The target was a TfoX C-terminal domain-containing protein: MGELSTLPNIGKTVEQQLNQVGIETIEQLTDIGSRGAWSRIKSIDHSACINRLYALEGAIEGIRWHNLSEEVKEELKDFYNTFK

The starting antibody Fv, numbered sequentially along each chain, was: VH: EVQLVESGGGLVQPGGSLRLSCAASGFTFSQYNMNWVRQAPGKGLEWVGEITSKVSGSTTHYAESVKGRFTISRDDSKNSLYLQMNSLKTEDTAVYYCARFTLPPPGATNDENYFDPWGQGTTVTVSS VL: DIVMTQTPLSLSVTPGQPASISCKSSQSFSNPYLLPFINWVLQKPGQSPQRLIYEVSNRDSGVPDRFSGSGSGTDFTLKISRVEAEDVGVYYCMQNLKLYTFGQGTKLEIK

Predicted starting complex, target first:
């Protein structure tokens, strides 16, 4: 039923976490971006990993996350490493 | 309308036990992490612990000051959050609040529907 | 654990005058995507705490525009442009990057 789980890479668990942090629609997810959404999830799930960040970016781009360009993956990895 | 109501506070001797409850309404309780926060008389707020949502496995995390003595649990069928407090000390005397700690949607306006209220608290007094 | 240190711990303000409360963290929040983890909470006399500001600078529902938050790195500030009698209470900063930590609180009084 949820709008977000219609996107690639987003299953029920990830959609419920997004909802918990105030993100319920594709427009909201797109507006905040993968980095913003992941950061919000990190505040309620300390085990949030880099693959979830890739999954969120792929969802926004409409593709499976392993199809993200290497440039995008590197930018996301640099972002992820700032949380250590 | 989101509401959280704590209960179960009272007077207990050091070394004793007490179980607090928080009744939730107005949201799908099982989908949210829940938190306990306390405030000793005349003191500031201190986070006590959390229990994650059902889909996140209902895992718990505690402040160091209560680890090993307090246990957080939830009963999603009853929309209820619990705090089991064992081996109570006088420094555990406080008002105990439950809270959800959610964020408004991105780009949210100043809308009443995005309030994230705390409960009104229940008082625990640990004294001989 | 991330320690949040507030100054001052007590503040007495003439009505209509500005007020400023500082919060310093033991961990840097220089990356703008770390901002979701900094919040301000007000506890008015005899009431439960309520969130005022989330993500450093966003006012929560119903919070007047005389309240503003700012900061980055280790330094965060809550400002009230013109203090009113209803603003009395204790103000806490809070981080939720690594579990949850509140500052010690700043008691605001009217003189």
């Amino acid at each position: 039923m949820g709008e977000l789980s219609t996107l690639p890479n987003i299953g029920k668990t990830v959609e419920q976490q997004l909802n918990q942090v105030g993100i319920e629609t594709i427009e909201q997810l797109t507006d905040i971006g993968s980095r913003g959404a992941w950061s919000r999830i990190k505040s309620i799930d300390h085990s949030a990993c880099i693959n979830r960040l890739y999954a969120l970016e792929g969802a926004i781009e409409g593709i499976r996350w392993h199809n993200l360009s290497e440039e995008v993956k590197e930018e996301l990895k640099d972002f992820y490493n700032t949380f250590k | 309308e989101v509401q959280l109501v704590e209960s179960g506070g009272g007077l207990v001797q050091p070394g004793g036990s007490l179980r607090l409850s928080c009744a939730a309404s107005g949201f799908t309780f099982s989908q949210y992490n829940m938190n306990w926060v306390r405030q000793a008389p005349g003191k500031g707020l201190e986070w006590v612990g959390e229990i994650t949502s059902k889909v996140s496995g209902s895992t718990t995390h505690y402040a160091e000051s209560v680890k090993g003595r307090f246990t957080i649990s939830r009963d999603d069928s009853k929309n209820s959050l619990y705090l089991q407090m064992n081996s109570l000390k006088t420094e555990d005397t406080a008002v105990y609040y439950c809270a959800r700690f959610t964020l408004p949607p991105p780009g949210a306006t100043n809308d009443e529907n995005y309030f994230d209220p705390w409960g009104q608290g229940t008082t625990v007094t640990v004294s001989s | 654990d991330i320690v949040m240190t507030q100054t001052p711990l007590s503040l007495s303000v003439t009505p209509g005058q500005p007020a400023s409360i500082s919060c310093k963290s033991s961990q840097s929040f220089s990356n703008p995507y770390l901002l979701p983890f900094i919040n301000w909470v007000l506890q008015k006399p005899g009431q439960s705490p309520q969130r005022l500001i989330y993500e450093v600078s966003n006012r929560d529902s119903g919070v007047p525009d005389r309240f503003s938050g700012s900061g980055s790195g280790t330094d965060f500030t809550l400002k009230i442009s013109r203090v009113e009698a209803e603003d009395v209470g204790v103000y806490y900063c809070m981080q939720n990057l690594k579990l949850y930590t509140f500052g010690q609180g700043t008691k605001l009084e009217i003189k």

All structures and binding outcomes here came from computed predictions of the interface, and none was measured.

The first candidate, VH Q31H + VH L103N, came out far behind the starting sequence in the prediction. VH Leu103, in CDR-H3, had rested against target Val21 and Arg40, whereas VH Gln31 had only grazed target Gln16 and Gln20. A polar amide may have been a poor substitute for leucine's nonpolar surface, but the candidate could not be placed reliably on the target.

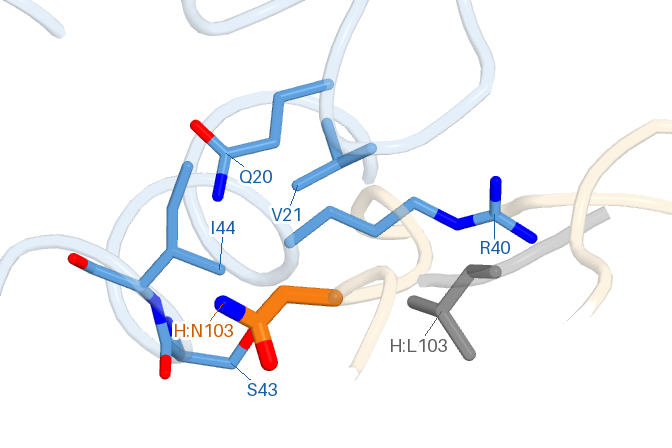
VH L103N is overlaid on the earlier pose, with the old side chain gray, the new one orange and target residues, including Val21 and Arg40, blue. Only one of the repeated predictions is pictured each time, with dashes for its possible hydrogen bonds; only those that persist from model to model count as bonds in the text.

With VH N33H + VL E55W, predicted binding was weaker. VH Asn33 had hydrogen-bonded to target Gln20 and the Ile44 backbone, and VL Glu55 had formed a salt bridge with target Arg40. Tryptophan cannot supply that charge, and histidine changes the bonding geometry, though the new pose was too uncertain to confirm either explanation.

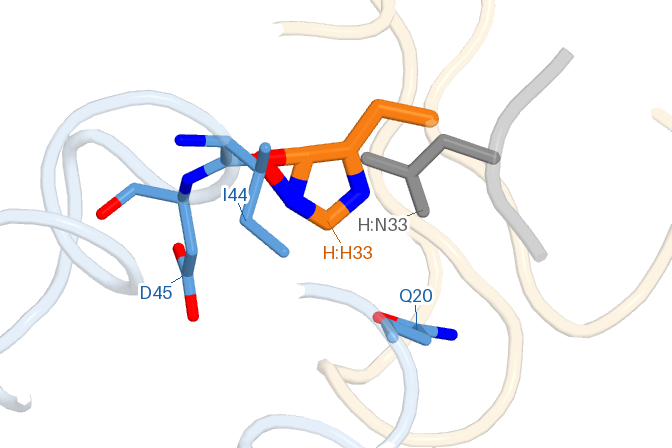
VH N33H is shown with target Gln20, Ile44 and Asp45.

VH Y32N + VH P105N gave a large predicted loss. The VH Tyr32 ring had lain against target Gln20, while VH Pro105 had made only glancing contacts. Removing the ring or loosening CDR-H3 could have been responsible, but no dependable pose emerged.

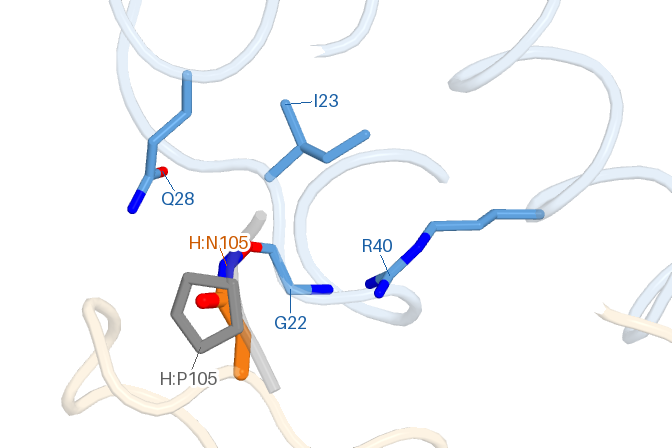
VH P105N appears beside target Gly22, Gln28 and Arg40.

VH D111Y + VL P36L came out far ahead in the prediction and became the parent sequence. In CDR-L1, proline had only brushed target Ser39, whereas leucine packed against both Ser39 and Arg40, plausibly covering that helix better. Neither residue at VH 111 held a steady contact in this comparison. Elsewhere, target Gln20 traded packing with VH Tyr32 and Asn33 for a hydrogen bond with VH Ser53. Neither mutation could be credited alone.

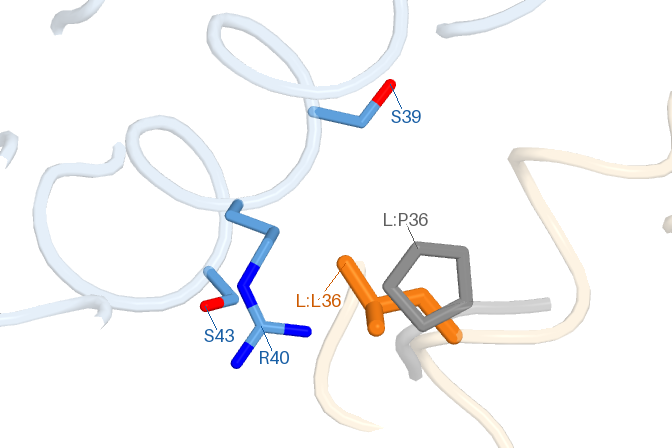
VL P36L is shown with target Ser39, Arg40 and Ser43.

The candidate carrying VH P106Y + VL L34S underperformed the new parent sequence in silico. The tyrosine kept proline's packing against target Ile32 and Arg40 and added hydrogen bonds, including to Asp31. The serine, however, gave up most of leucine's contact with target Thr82 and Phe83. Lost nonpolar cover or lost loop rigidity may have outweighed the added bonds.

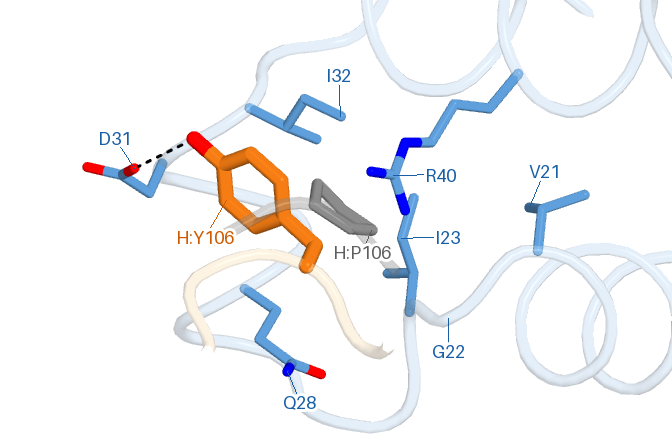
VH P106Y sits among target Gly22, Gln28, Asp31, Ile32 and Arg40.

VH E50L + VH P106V brought a predicted loss. VH Glu50, in CDR-H2, had hydrogen-bonded to target His46, which a leucine side chain cannot do. VH Val106 packed against target Ile23, Gln28, Ile32 and Arg40 and made backbone hydrogen bonds, but these apparently did not compensate for losing the glutamate, the proline or both.

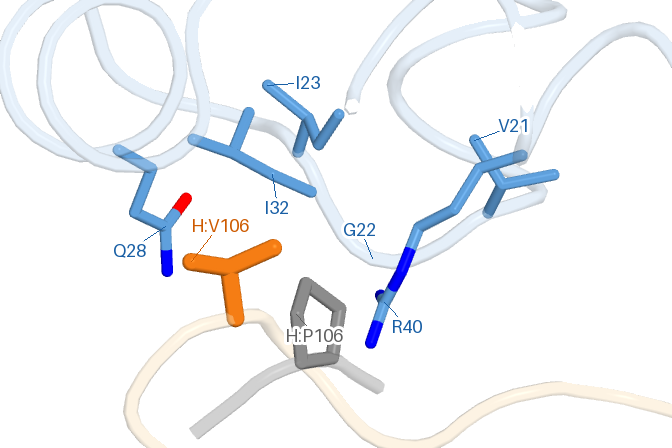
VH P106V is drawn with target Gly22, Ile23, Gln28, Ile32 and Arg40.

For VH P105V + VL Y33S, predicted binding was weaker. VL Tyr33 had spanned target Arg35, Gly36 and Phe79, while the short serine reached only Phe79. Glycine leaves room on a helix surface, which a flat ring may fill well. The valine also loosened proline's contact with target Gly22, so either change could have mattered.

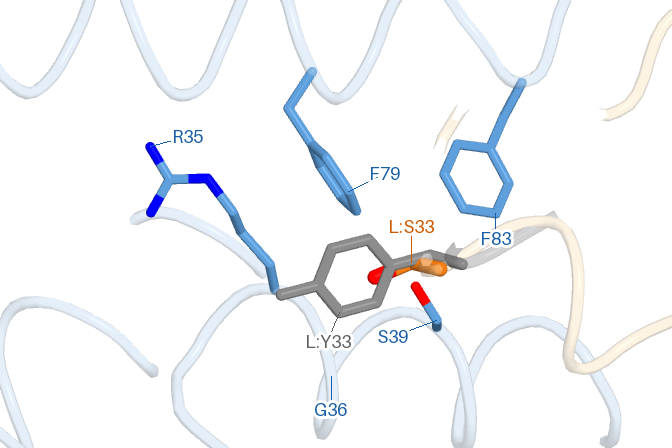
VL Y33S appears with target Arg35, Gly36 and Phe79.

VH P106D + VL L34T fell far behind in the prediction. Aspartate scarcely met target Ile32 and Arg40, where proline had packed, and it formed no salt bridge with the arginine. A charged group probably suited this partly nonpolar patch poorly. The threonine retained contact with target Phe83 but lost Thr82.

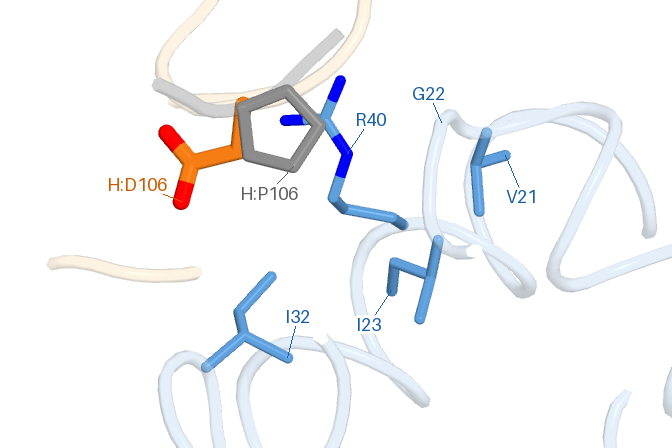
VH P106D is shown near target Val21, Ile32 and Arg40.

VH Q31N + VH S58Y produced a predicted gain, and both mutations entered the parent sequence. The backbone of VH Gln31 had hydrogen-bonded to target Gln20, which the asparagine only grazed. At VH 58, in CDR-H2, neither serine nor tyrosine consistently touched the target. The contacts did not explain the improvement.

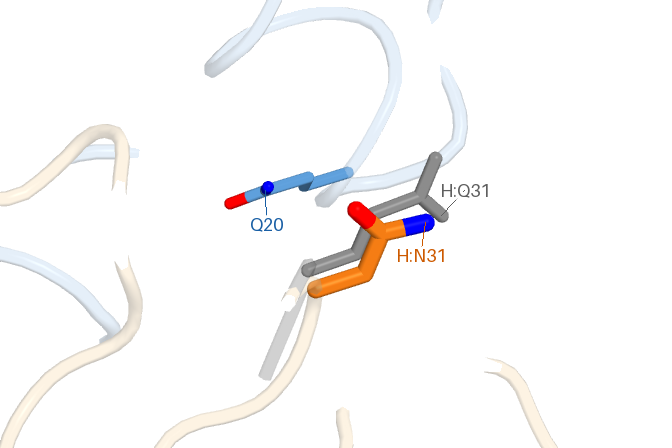
VH Q31N is drawn beside target Gln20.

VL S30D + VL L99S underperformed in silico. Light contacts from VL Ser30 to target Thr82 and from VL Leu99 to target His46 disappeared, although VH His61 now leaned against that histidine. Such faint contacts offered only a weak explanation, and effects on the loops themselves remained possible.

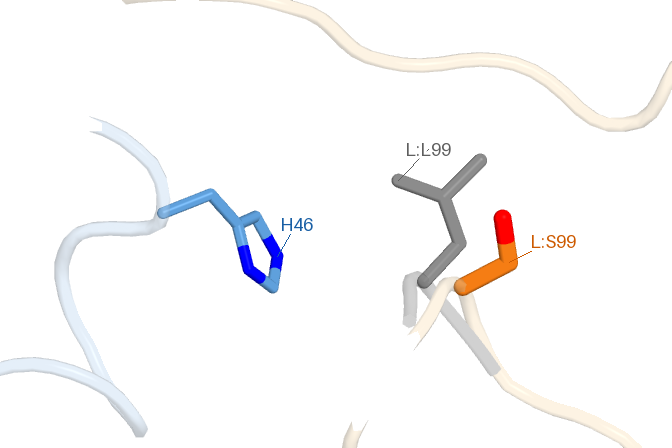
VL L99S is shown with target His46.

VL Q27Y + VL L34Q left predicted binding about the same, and the parent sequence was kept. VL Gln34 packed against target Phe83, as leucine had, and replaced packing on Thr82 with hydrogen bonds. VL position 27 exchanged a faint contact with target Lys84 for a bond to the Thr82 backbone. Polar groups must shed water to form such bonds, which may explain the even trade.

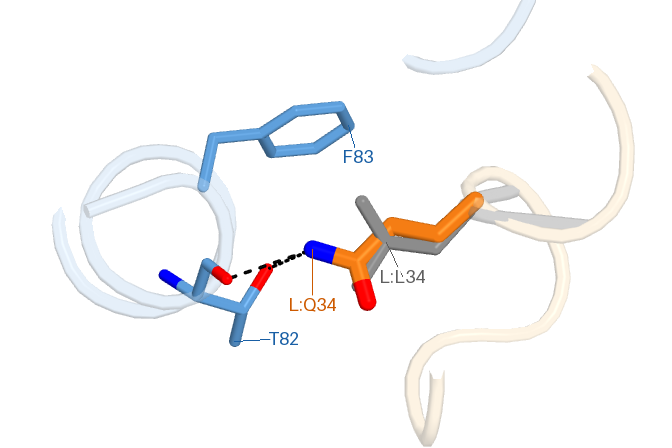
VL L34Q appears next to target Thr82 and Phe83.

A large predicted loss followed VH P105L + VL L97V. The new leucine packed more closely against target Val21 and Arg40 than proline had, but neighbouring VH Pro106 lost its hold on target Gly22, Ile32 and Arg40. This suggested that VH Pro105 helped shape the loop. VL Val97 still met target Phe83, although a cost from its shorter side chain could not be excluded.

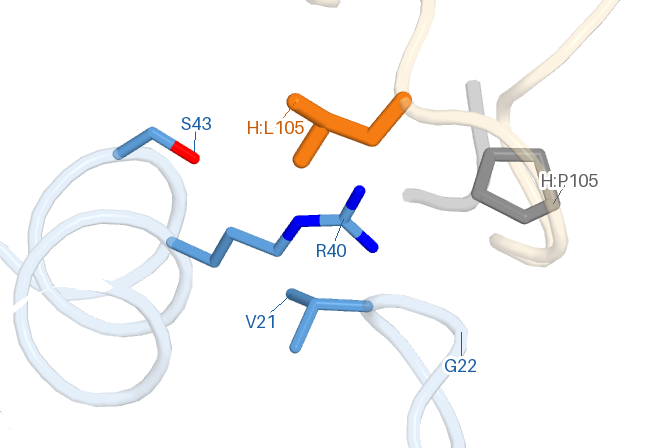
VH P105L is shown among target Val21, Gly22 and Arg40.

With VL K98Y + VL Y100R, both in CDR-L3, predicted binding was much weaker. The lysine had lain along target Lys84, and its replacement found no lasting contact. Arginine bonded to the target Ser43 backbone, whereas the original tyrosine had skimmed His46. Contacts also shifted in other loops, so the cost may have spread beyond these positions.

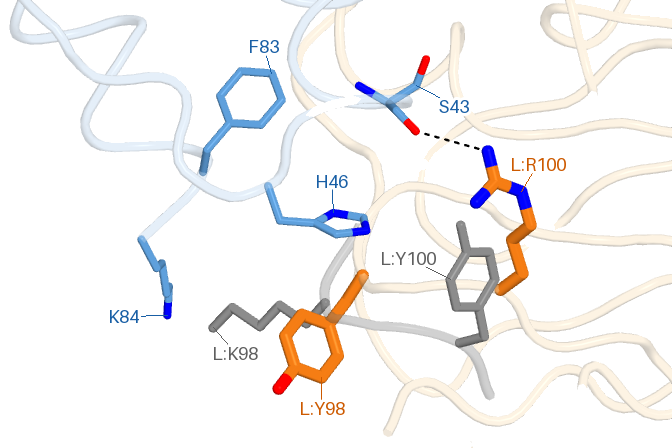
VL K98Y + VL Y100R are drawn with target Ser43, His46, Phe83 and Lys84.

VL Y33W + VL L97I underperformed by a wide margin in silico. Tryptophan kept tyrosine's partners and also reached target Ile32, but isoleucine lost leucine's packing against target Phe83. Isoleucine, like valine, branches close to the backbone and may have fitted this position poorly. The larger ring could also have shifted the interface, since VL Leu34 lost contact with target Thr82.

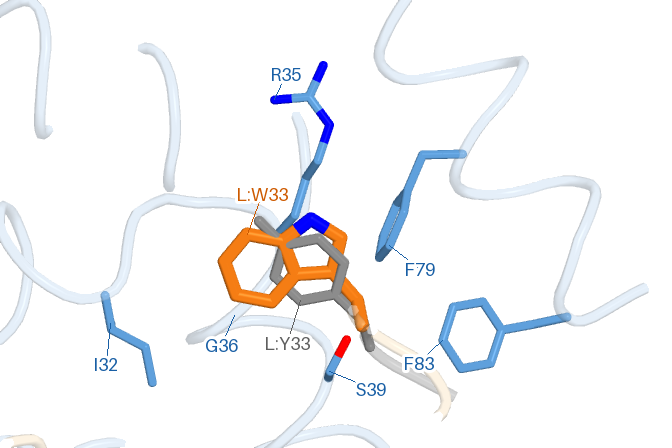
VL Y33W appears with target Ile32, Arg35, Gly36 and Phe79.

The candidate with VH E50S + VL L34V came out behind in the prediction. Serine did not preserve glutamate's hydrogen bond to target His46, and valine covered target Phe83 without reaching Thr82. Both replacements were plausibly too short. VH Val55 and Ser56 also lost their contacts with target Gln17.

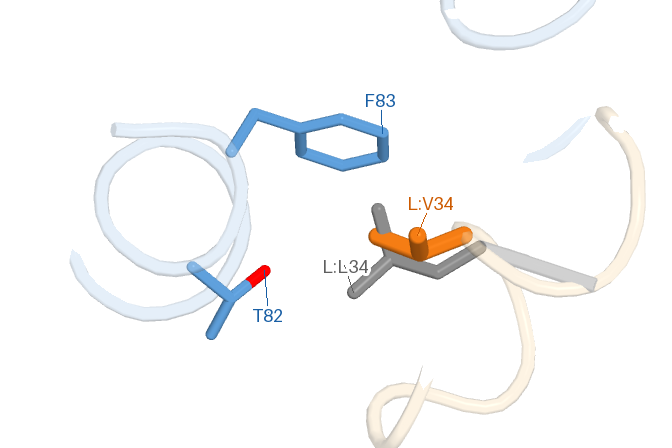
VL L34V is shown beside target Thr82 and Phe83.

VH L103A + VL N31V led to a large predicted loss. Alanine only grazed target Arg40, where leucine had packed, and valine could not reproduce asparagine's hydrogen bond to target Thr82. VL Leu34 slipped off that threonine too. The candidate thus seemed to loosen separate parts of the interface at once.

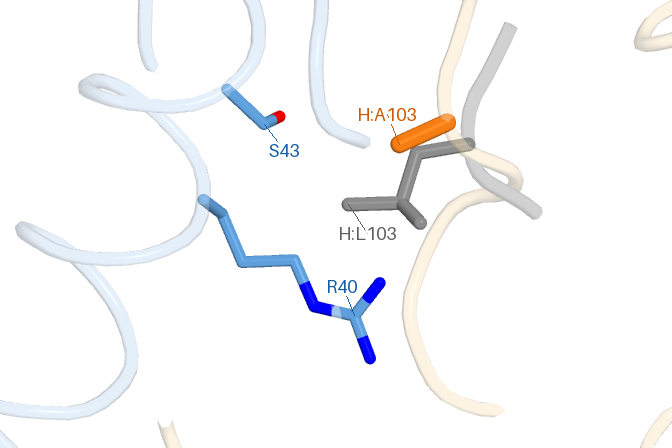
VH L103A is drawn with target Arg40 and Ser43.

VL D60A + VL N96S outperformed the parent sequence in silico and replaced it. VL position 60 had no stable target contact before or after, and VL position 96 stayed at the fringe of target His46. Elsewhere, VH Val55, His61 and Phe101 gained packing against target Gln20, His46 and Ile44, respectively, while some VH contacts with target Thr13 and Arg40 disappeared. The benefit was probably indirect, perhaps through how the loops settled.

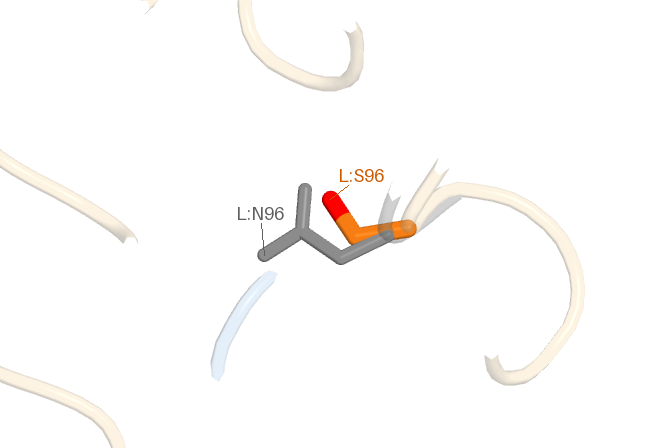
VL N96S is shown with no target residue near enough to draw.

For VL Y33I + VL L34S, predicted binding was far weaker. Isoleucine kept contact with target Arg35 and Phe79 but left Gly36 uncovered, and serine met target Phe83 without Thr82. VL Asn31 also lost its hydrogen bond to that threonine, consistent with a poorer fit across CDR-L1.

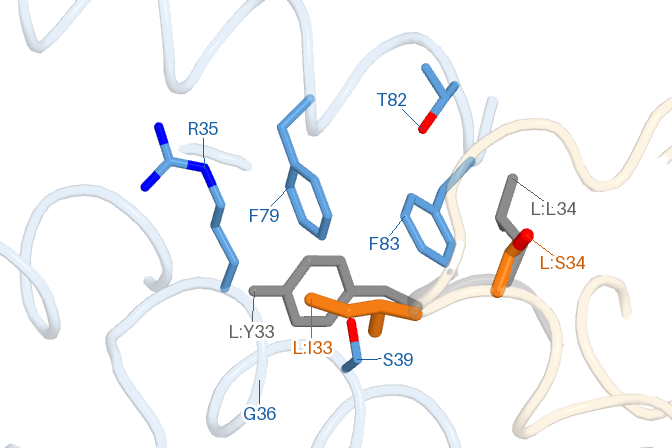
VL Y33I + VL L34S appear with target Arg35, Gly36, Phe79, Thr82 and Phe83.

The best design overall carried VH Q31N + VH S58Y + VH D111Y + VL P36L + VL D60A + VL N96S. It came out far ahead of the start in the prediction, with a confidently modelled interface. In this model VH Tyr111, which had lacked steady contacts when introduced, packed against target Val21 and Arg40 and hydrogen-bonded to target Ser43 and the Arg40 backbone.

Its sequence was: VH: EVQLVESGGGLVQPGGSLRLSCAASGFTFSNYNMNWVRQAPGKGLEWVGEITSKVSGYTTHYAESVKGRFTISRDDSKNSLYLQMNSLKTEDTAVYYCARFTLPPPGATNYENYFDPWGQGTTVTVSS VL: DIVMTQTPLSLSVTPGQPASISCKSSQSFSNPYLLLFINWVLQKPGQSPQRLIYEVSNRASGVPDRFSGSGSGTDFTLKISRVEAEDVGVYYCMQSLKLYTFGQGTKLEIK

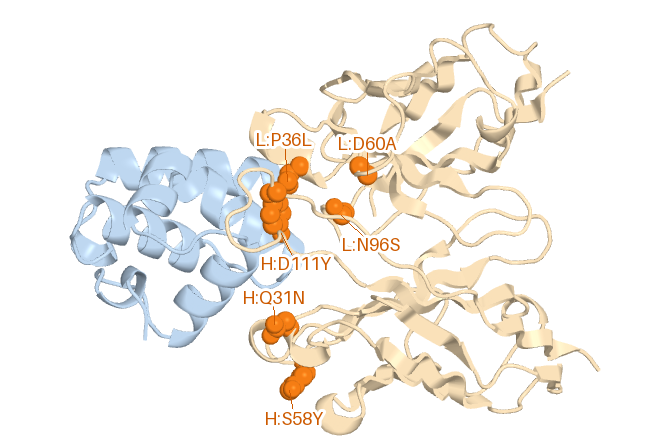
The whole final complex is shown with the target pale blue, the binder pale orange and side chains that differ from the start as orange spheres.

Taken together, the predictions favored aromatic and nonpolar cover over the target's helices. VL Tyr33 lay across target Arg35, Gly36 and Phe79, VL Leu36 met target Ser39, and VL Leu34, Phe37 and Leu97 surrounded target Phe83. At VL 34, reaching target Thr82 as well seemed to matter, which leucine and glutamine both managed. In CDR-H3, the preferred combination was VH Phe101, Leu103 and Tyr111 for packing, with prolines at VH 105 and 106, probably for loop shape.

Around that core, the predictions favored polar partners: VH Asn33 for the target Ile44 backbone, VH Glu50 and VL Tyr100 for target His46, VH Ser56 for target Gln17, VL Asn31 for target Thr82, and VL Lys98 for target Lys84. They disfavored candidates that shortened the main packing side chains, replaced either proline, removed established hydrogen bonds or put a beta-branched residue at VL 97, even when new contacts appeared. Because mutations always came in pairs, each preference at a single position remained an inference.